# Changing a nanobody against a DUF7716 domain-containing protein, one mutant at a time

The target is a DUF7716 domain-containing protein from Actinomycetes: MLNTGQAGNTTLADIVTLALGLDTGSDEVRDGFPCIYSRLDPETLEGTLECMLERYPVVVDDREVYPEPVVEGGHGLIYYGQQFIDVIDAARSQLDGESVEPFIQALNHYRDNDDFMDF

The starting binder is a nanobody, numbered here sequentially along its chain: QVQLQESGGGLVQAGGSLRLSCAASGSTFRIHKMGWYRQAPGKEREFVAAIIRSGKTDYADSVKGRFTISRDNAKNTVYLQMNSLKPEDTAVYYCAVKLLPGSRLPYWGQGTQVTVSS

Predicted structure:
Amino acid sequence: MLNTGQAGNTTLADIVTLALGLDTGSDEVRDGFPCIYSRLDPETLEGTLECMLERYPVVVDDREVYPEPVVEGGHGLIYYGQQFIDVIDAARSQLDGESVEPFIQALNHYRDNDDFMDF
Amino acid sequence: QVQLQESGGGLVQAGGSLRLSCAASGSTFRIHKMGWYRQAPGKEREFVAAIIRSGKTDYADSVKGRFTISRDNAKNTVYLQMNSLKPEDTAVYYCAVKLLPGSRLPYWGQGTQVTVSS
């Protein structure tokens, strides 16, 4: 399983590739996948986006509090781990290849529409 | 983090119109869902309308056909056009936003009073 604090300069494309090596249909993977954070919050996600994987925020006084490395690095939350895995799994069931770009498209679609992309 | 400023409330006679605005500021985070809730005296806060990033909208049955929600993504601002106002629309109207589709907790505005007199 992925540990928090892995490799400082992970790209979104690398994270997608990593997820494609997992059983994205399993509750263990879905429940265990870390959140994705970045110093940037672009309107459209690209595979080159530099990201940090970290644990879920905790709720203190009705506010989400990010992990210390996320705060210290000036990062914001880009995707919750469970939703990231759900998007990958839904897109994966419709695709034959391992090209990253269709999955980036699916991630952007979900960010805008609250539903999974049909390919 | 995210600060919400509502405006446009006030006193209006039944049948009149008001337009509420809510501007989000503080961080450069992208805002996924923006919406409005209201709370009348002695009642629980209730949903009025919401709009997501793609422009898809949802409305409470009590306001369909009379209220229109819209957003300006460049300004991080949501609007509520309220037409054909009725005394039962009298309430404090609260702006609410969620940054991500999976956000558990919304950010809330301070509220703006809308009073509809007969």
């Amino acid at each position: 399983m992925l540990n928090t604090g892995q490799a400082g300069n992970t790209t979104l494309a690398d994270i997608v590739t990593l997820a494609l090596g997992l059983d994205t249909g399993s509750d263990e993977v879905r429940d265990g996948f870390p959140c994705i954070y970045s110093r940037l919050d672009p309107e459209t996600l690209e595979g080159t986006l530099e990201c940090m994987l970290e644990r879920y925020p905790v709720v203190v006084d009705d506010r989400e509090v990010y992990p210390e490395p996320v705060v210290e690095g000036g990062h914001g939350l880009i995707y919750y781990g469970q939703q990231f895995i759900d998007v990958i799994d839904a897109a994966r069931s419709q695709l034959d290849g391992e090209s990253v770009e269709p999955f980036i498209q699916a991630l952007n679609h979900y960010r805008d529409n609250d539903d999974f992309m049909d390919f | 983090q995210v600060q919400l400023q509502e405006s446009g409330g006030g006193l209006v006679q039944a049948g009149g119109s008001l337009r509420l605005s809510c501007a989000a500021s503080g961080s450069t985070f992208r805002i996924h869902k923006m919406g409005w809730y209201r709370q009348a005296p002695g009642k629980e806060r209730e949903f009025v309308a919401a709009i997501i990033r793609s422009g898809k909208t949802d409305y409470a049955d009590s306001v369909k056909g009379r209220f229109t929600i819209s957003r300006d993504n460049a300004k991080n601002t949501v609007y509520l056009q309220m037409n054909s106002l009725k005394p039962e629309d009298t309430a404090v109207y609260y702006c609410a936003v969620k940054l991500l589709p999976g956000s558990r907790l919304p950010y809330w505005g301070q509220g703006t009073q809308v009073t509809v007199s007969s």

Every structure and every binding outcome below was computed, not measured in a laboratory.

1. What happens if the working design takes R30W and H32E in CDR1 together with P101Y in CDR3? This mutant is predicted to impair binding severely, and the working design stays as it was. Before the swaps, binder Arg30 forms salt bridges with target Glu43 and Asp112, His32 hydrogen-bonds to Asp114, and Pro101 rests against Tyr110 and Arg111. With them, the model finds no pose it trusts. One likely factor is charge: tryptophan cannot replace arginine's salt bridges, and glutamate brings a negative charge towards Asp114.

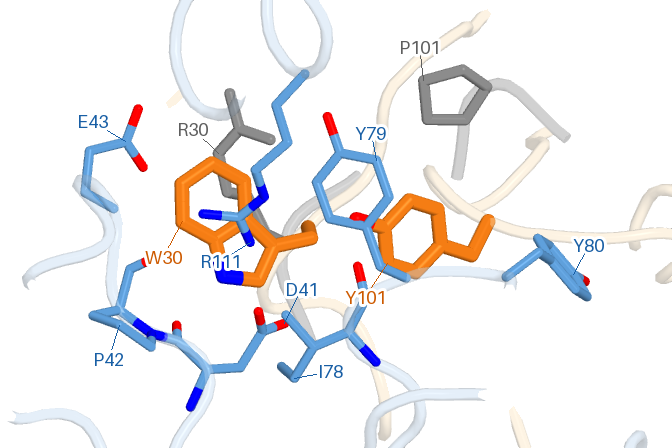
R30W and P101Y, with the old side chains in gray, the new ones in orange and target residues including Asp41, Glu43, Tyr80 and Arg111 in blue. These views use one predicted model apiece and draw its polar contacts as dashes; only those that persist from model to model count as bonds in the text.

2. Can two small contact points be altered, with T28I in CDR1 and G102S in CDR3? The mutant is far less likely to bind, by the model, so neither swap is kept. Thr28 only grazes target Asp41, and Gly102 only touches Tyr80 and Gln83. Such slight contacts don't explain so large a loss, and the mutant has no reliable pose to consult.

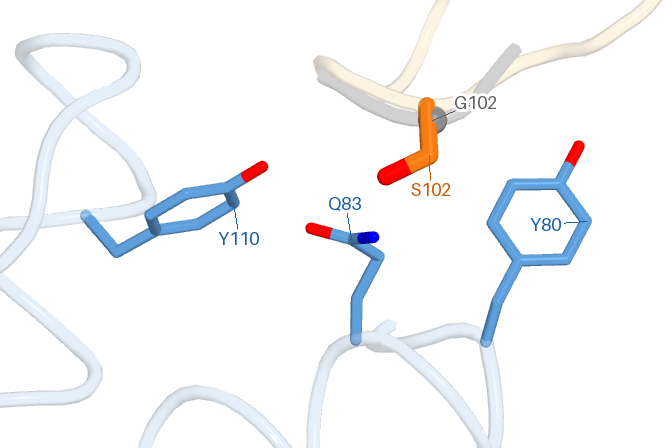
G102S beside target residues Tyr80, Gln83 and Tyr110.

3. How does CDR3 fare with L100R, R104G and L105P? The modelled interface deteriorates, and the working design is unchanged. Leu100 had packed against target Leu77, Ile78 and Tyr80. Arg100 keeps the first two and gains a salt bridge with Asp41, but it also comes near the like-charged Arg111. Gly104 makes only faint contacts with Glu64 and Tyr80, while Pro105 still covers Val59 and Asp62 and adds Glu64. A plausible reason for the loss is that a charged side chain suits this greasy patch less well than leucine.

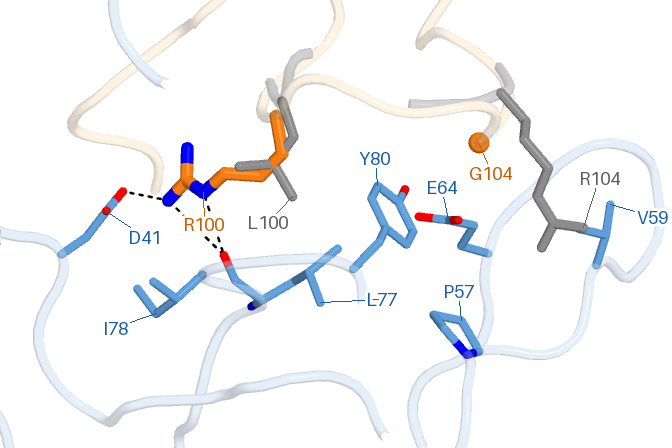
L100R and R104G near target residues Asp41, Glu64, Leu77, Ile78 and Tyr80.

4. Would H32W in CDR1 work alongside I52P and R53H in CDR2? Binding is predicted to weaken sharply, and the mutant is dropped. In the working design, His32 hydrogen-bonds to Asp114 and to the backbone of Arg111, Ile52 packs on Asn113 and Asp114, and Arg53 forms a salt bridge with Glu43. None of this can be traced in the mutant, whose placement is uncertain. Histidine is a weaker positive partner for Glu43 than arginine, which may contribute.

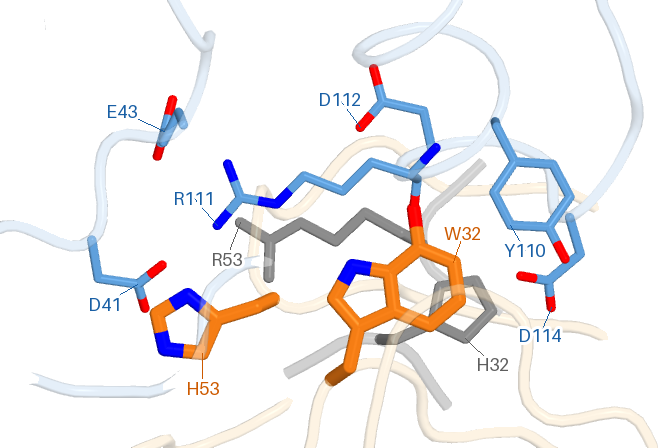
H32W and R53H near target residues Asp41, Glu43, Arg111, Asp112 and Asp114.

5. Do two conservative-looking swaps, R30K in CDR1 and S54N in CDR2, preserve the interface? By the model, this mutant is much less likely to bind, so Arg30 and Ser54 remain. Arg30 pairs with Glu43 and Asp112. Ser54 hydrogen-bonds to Asp112 and Asn113 while packing closely on both. Lysine keeps the positive charge, so charge alone doesn't account for the result; asparagine's larger size may be a problem at position 54, but the pair cannot be separated.

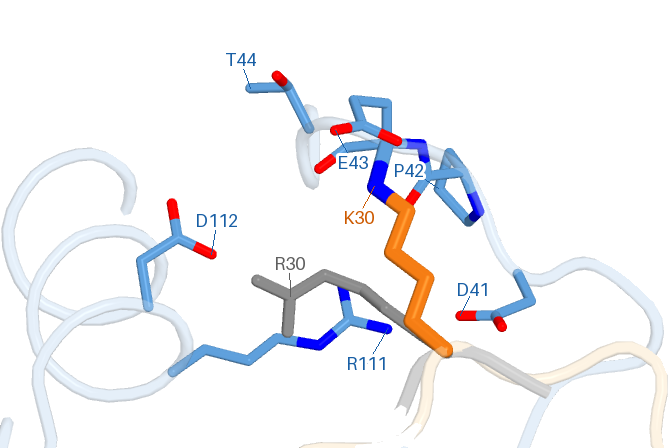
R30K near target residues Asp41, Glu43, Arg111 and Asp112.

6. What if R53H and S54V change CDR2 while L100Y changes CDR3? The mutant is predicted to impair binding by a wide margin, and it goes no further. Arg53's salt bridge with Glu43, Ser54's hydrogen bonds to Asp112 and Asn113, and Leu100's packing on Leu77, Ile78 and Tyr80 are all put at stake, and no dependable pose emerges. Valine's side chain cannot hydrogen-bond as serine's does, a likely part of the loss.

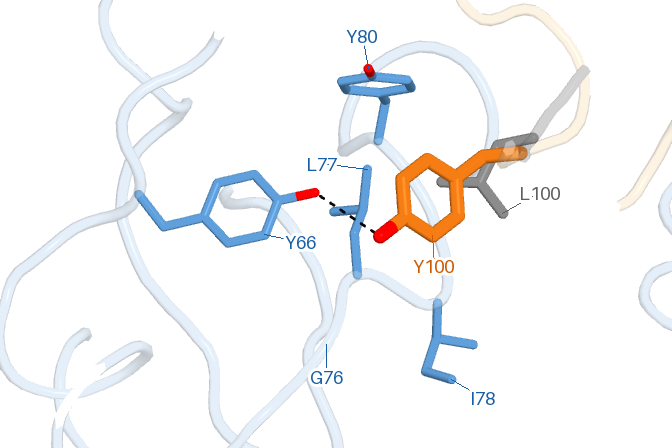
L100Y near target residues Tyr66, Leu77, Ile78 and Tyr80.

7. Can acidic residues serve here, through H32D in CDR1 and S54D in CDR2, with L105P added in CDR3? The modelled interface deteriorates badly, leaving the working design in place. His32 and Ser54 both face a target stretch containing Asp112 and Asp114, and Leu105 packs on Val59 and Asp62. The model cannot position the mutant with confidence. Repulsion between the new aspartates and the target's own is a reasonable suspicion.

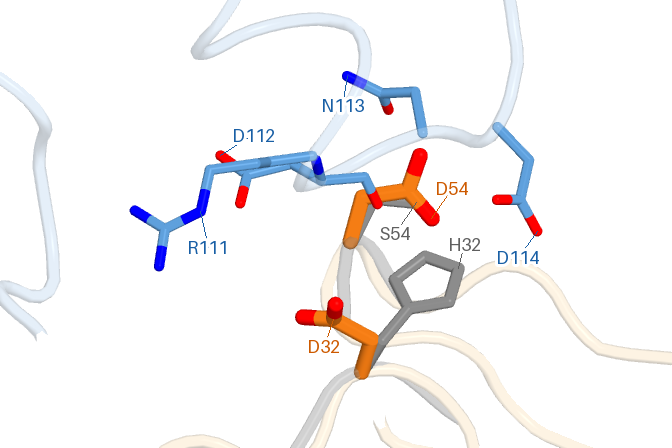
H32D and S54D near target residues Arg111, Asp112, Asn113 and Asp114.

8. What does a basic residue do at position 32, when H32R is joined by T28I and I52A? Predicted binding is about the same, and the working design is retained. Arg32 forms salt bridges with target Asp41 and Asp112, yet it sits near like-charged Arg111, and neighbouring Arg30 loses its own salt bridge with Asp112. Ala52 still packs on Asn113 but no longer on Asp114, and Ile28 touches nothing steadily. The new attractions may simply be offset by those given up.

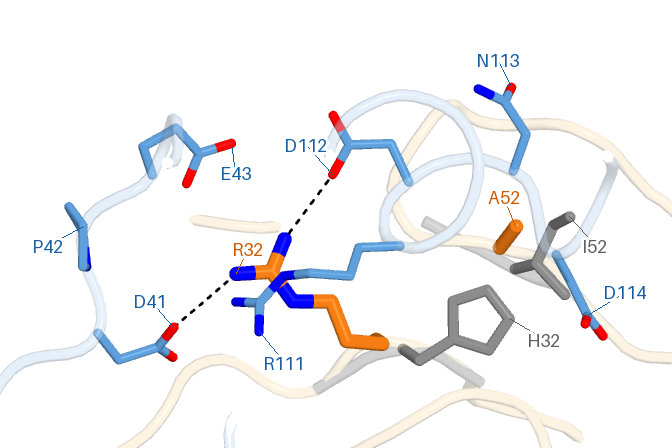
H32R and I52A near target residues Asp41, Arg111, Asp112, Asn113 and Asp114.

9. How do T28H in CDR1, R53Y in CDR2 and L105R in CDR3 behave together? This mutant is less likely to bind, by the model, and is set aside. Tyr53 replaces a salt bridge with Glu43 by a hydrogen bond and packing, while Arg105 only skims Val59 and Asp62, where Leu105 had packed. The whole pose shifts, and Ser54 loses a backbone hydrogen bond with Asp112 as well as its bond to Asn113. Poorer packing by the charged Arg105 probably contributes.

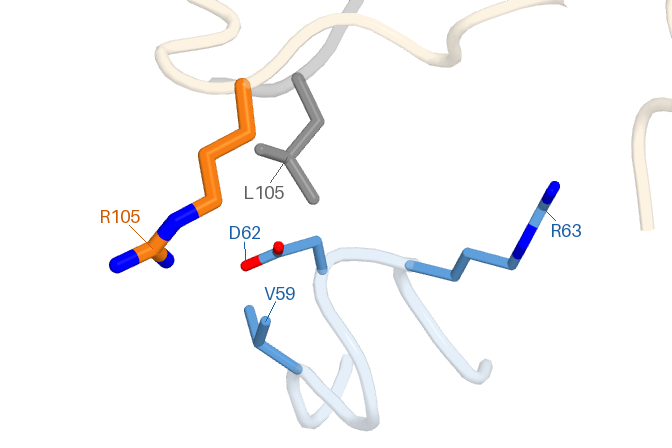
L105R near target residues Val59, Asp62 and Arg63.

10. Does S54N fare differently when it comes with S103Y and L105P in CDR3? Predicted binding falls steeply, so all three swaps are discarded. Ser54 bonds to Asp112 and Asn113, Ser103 lightly touches Tyr80, and Leu105 lies on Val59 and Asp62. The mutant gives no trustworthy arrangement. Asparagine is polar like serine but bulkier, so a tight fit around position 54 is one possible reason.

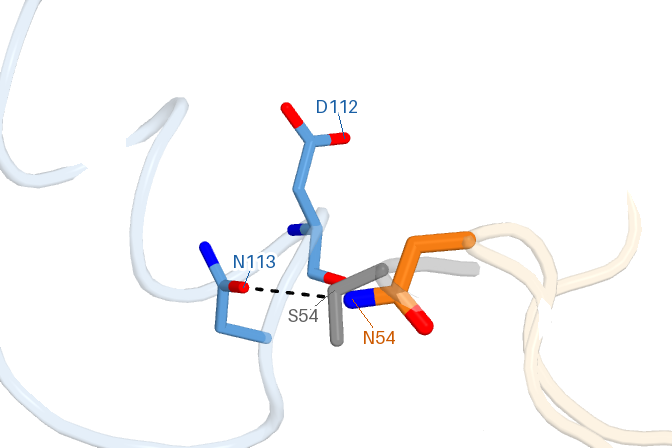
S54N near target residues Asp112 and Asn113.

11. What follows from R30Y in CDR1 and R104P in CDR3? The mutant is predicted to improve binding, and it becomes the working design. Tyr30 gives up salt bridges with Glu43 and Asp112, but it hydrogen-bonds to Asp112 and to the backbone of Arg111 and Asp112, and still packs on Arg111. Pro104 rests on Glu64, where Arg104 had no steady contact. An uncharged aromatic may sit more comfortably beside Arg111 than another arginine; the share owed to each swap is unknown.

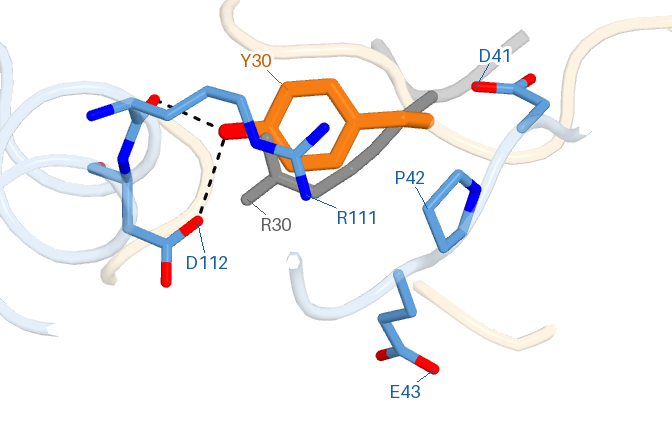
R30Y near target residues Asp41, Glu43, Arg111 and Asp112.

12. From this new base, what do T28L, F29I and Y30R do to CDR1? They are predicted to weaken binding, and the working design keeps Thr28, Phe29 and Tyr30. Arg30 regains salt bridges with Glu43 and Asp112, but again lies near like-charged Arg111. Ile29 only brushes Asp41, where Phe29 had packed, and Leu28 makes only faint contacts. Losing the broad aromatic ring at position 29 is a likely contributor.

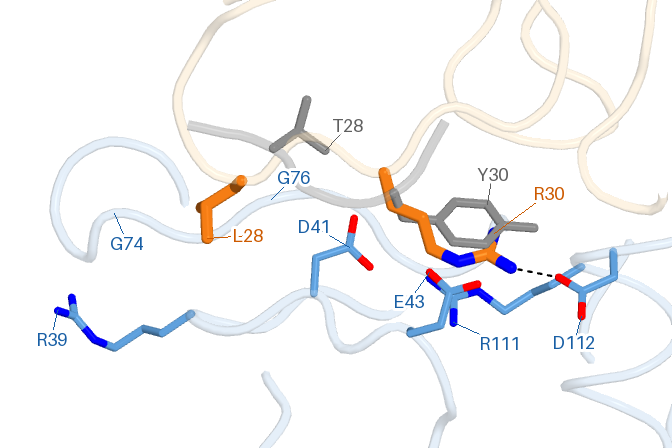
Y30R and T28L near target residues Arg39, Asp41, Glu43, Arg111 and Asp112.

13. Can T28R in CDR1 combine with G102D and Y107W in CDR3? The modelled interface improves, and all three swaps are carried forward. Arg28 forms a salt bridge with target Asp41. Asp102 packs on Tyr80, Gln83 and Tyr110 and hydrogen-bonds to Tyr110, despite lying near like-charged Asp114. Trp107 packs on Arg63, which Tyr107 did not reach steadily. The likeliest reason is that side chains with little to do now have partners, though the three gains cannot be ranked.

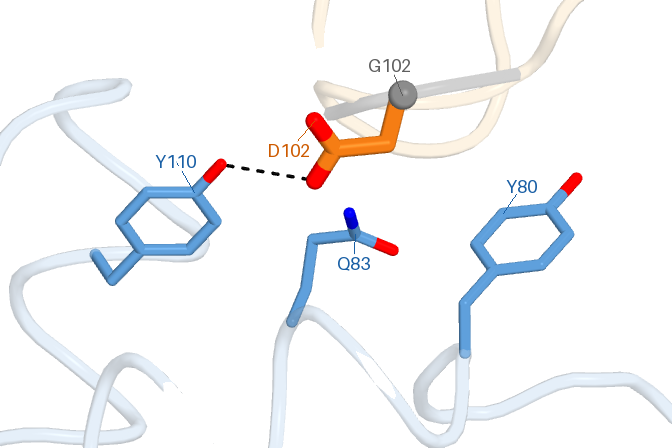
G102D near target residues Tyr80, Gln83 and Tyr110.

14. What if Y30R returns arginine to CDR1 in this changed setting, with I52V in CDR2 and P101N in CDR3? The mutant is more likely to bind, by the model, and becomes the working design. Arg30 now forms a salt bridge with Asp41 and packs on Asp41 and Glu43, with no close approach to Arg111. Asn101 hydrogen-bonds to the backbone of Tyr110 and Arg111, while Val52 keeps the packing on Asn113. Arg28 trades its Asp41 salt bridge for a hydrogen bond to the backbone of Gly74. Arginine pointing to acidic residues, away from Arg111, offers a plausible reason.

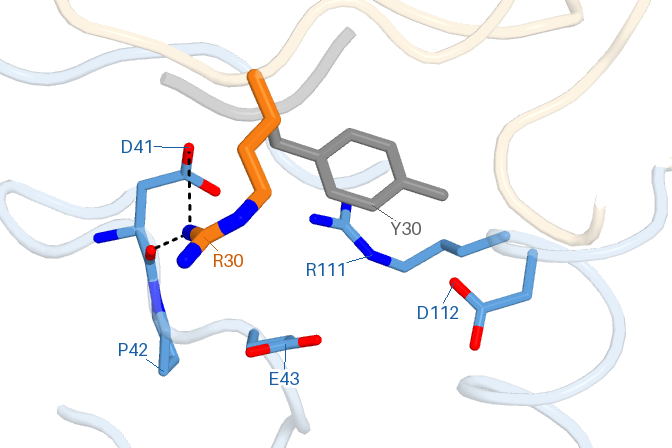
Y30R near target residues Asp41, Glu43, Arg111 and Asp112.

15. Does R30Y still suit the interface when R53G and L100S come with it? Binding is predicted to be far weaker, and the mutant is rejected. Arg30 had been paired with Asp41, Arg53 had lightly touched Glu43 and Asp112, and Leu100 had covered Leu77, Ile78 and Tyr80. No pose can be relied on now. Serine is too small and polar to replace leucine's greasy cover, which may account for some of the drop.

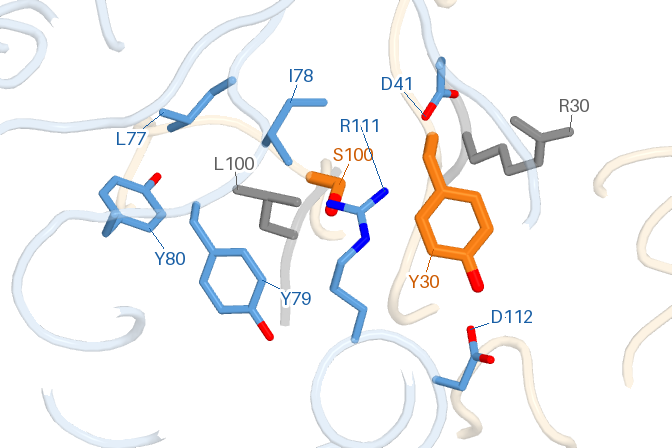
R30Y and L100S near target residues Asp41, Leu77, Ile78, Tyr80 and Arg111.

16. Can F29M in CDR1 and S103R in CDR3 be accommodated? The modelled interface deteriorates greatly, so Phe29 and Ser103 stay. Phe29 packs on Asp41, His75 and Gly76, whereas Ser103 only grazes Tyr80. The model cannot settle the mutant in place. Methionine is greasy but lacks an aromatic ring, perhaps a poorer match for this spot.

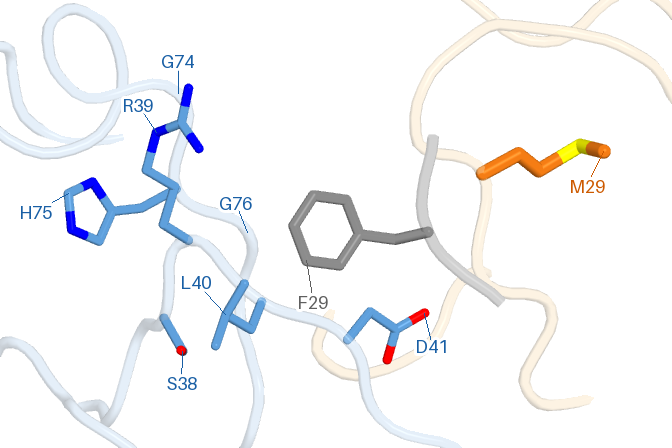
F29M near target residues Asp41, Gly74, His75 and Gly76.

17. What do L99I, L100M and W107Q do to CDR3? They are predicted to impair binding strongly, and the working design stands. Met100 still packs on Leu77, Ile78 and Tyr80, so the listed contacts show no fault there. Gln107, however, loses Trp107's packing on Arg63, and Leu105 and Pro106 lose backbone hydrogen bonds to that same residue. Losing the large aromatic side chain may loosen this edge.

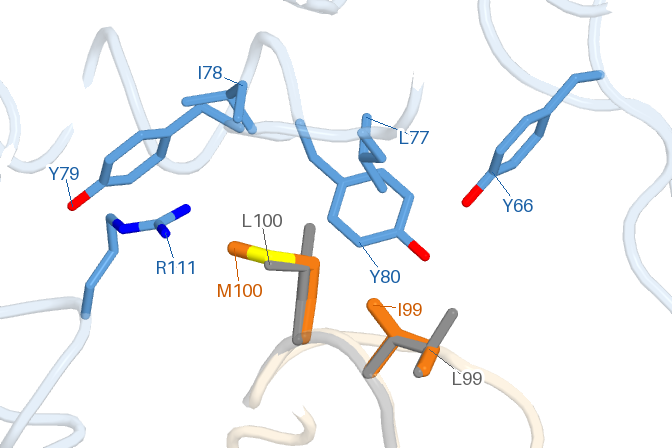
L100M and L99I near target residues Tyr66, Leu77, Ile78 and Tyr80.

The best design overall is the mutant from the fourteenth trial, predicted to bind far better than the starting nanobody: QVQLQESGGGLVQAGGSLRLSCAASGSRFRIHKMGWYRQAPGKEREFVAAIVRSGKTDYADSVKGRFTISRDNAKNTVYLQMNSLKPEDTAVYYCAVKLLNDSPLPWWGQGTQVTVSS

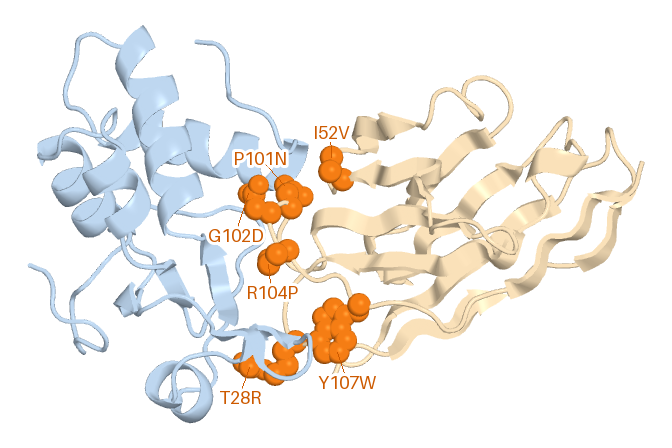
The whole final complex, with the target in pale blue, the binder in pale orange and the side chains that differ from the start as orange spheres.

What does this target want from a binder? The predictions favor a greasy CDR3 centre. Leu100 covers Leu77, Ile78 and Tyr80, and Leu105 covers Val59 and Asp62; every mutant that changed either one did worse, though always in company with other swaps. At the edge, Trp107 on Arg63 looks useful, as does Pro104 against Glu64.

In CDR1, an aromatic at position 29 is favored. Position 30 depends on its surroundings: tyrosine and arginine each appear in improved mutants, and arginine looks best when it meets Asp41 without crowding Arg111. Arginine at 28 also appears in the best design. At position 32, histidine or arginine is tolerated, while acidic residues and tryptophan came only with large predicted losses.

In CDR2, small Ser54 is worth keeping for its hydrogen bonds to Asp112 and Asn113; asparagine, valine and aspartate all accompanied steep declines. A modest greasy residue such as valine suits position 52.

Polar residues can help beside the target's helix, as Asn101 and Asp102 suggest. Above all, the predictions favor avoiding new negative charge near Asp112 and Asp114 unless, like Asp102, it finds a partner such as Tyr110. Most swaps were tested in groups, so these remain leanings, not isolated effects.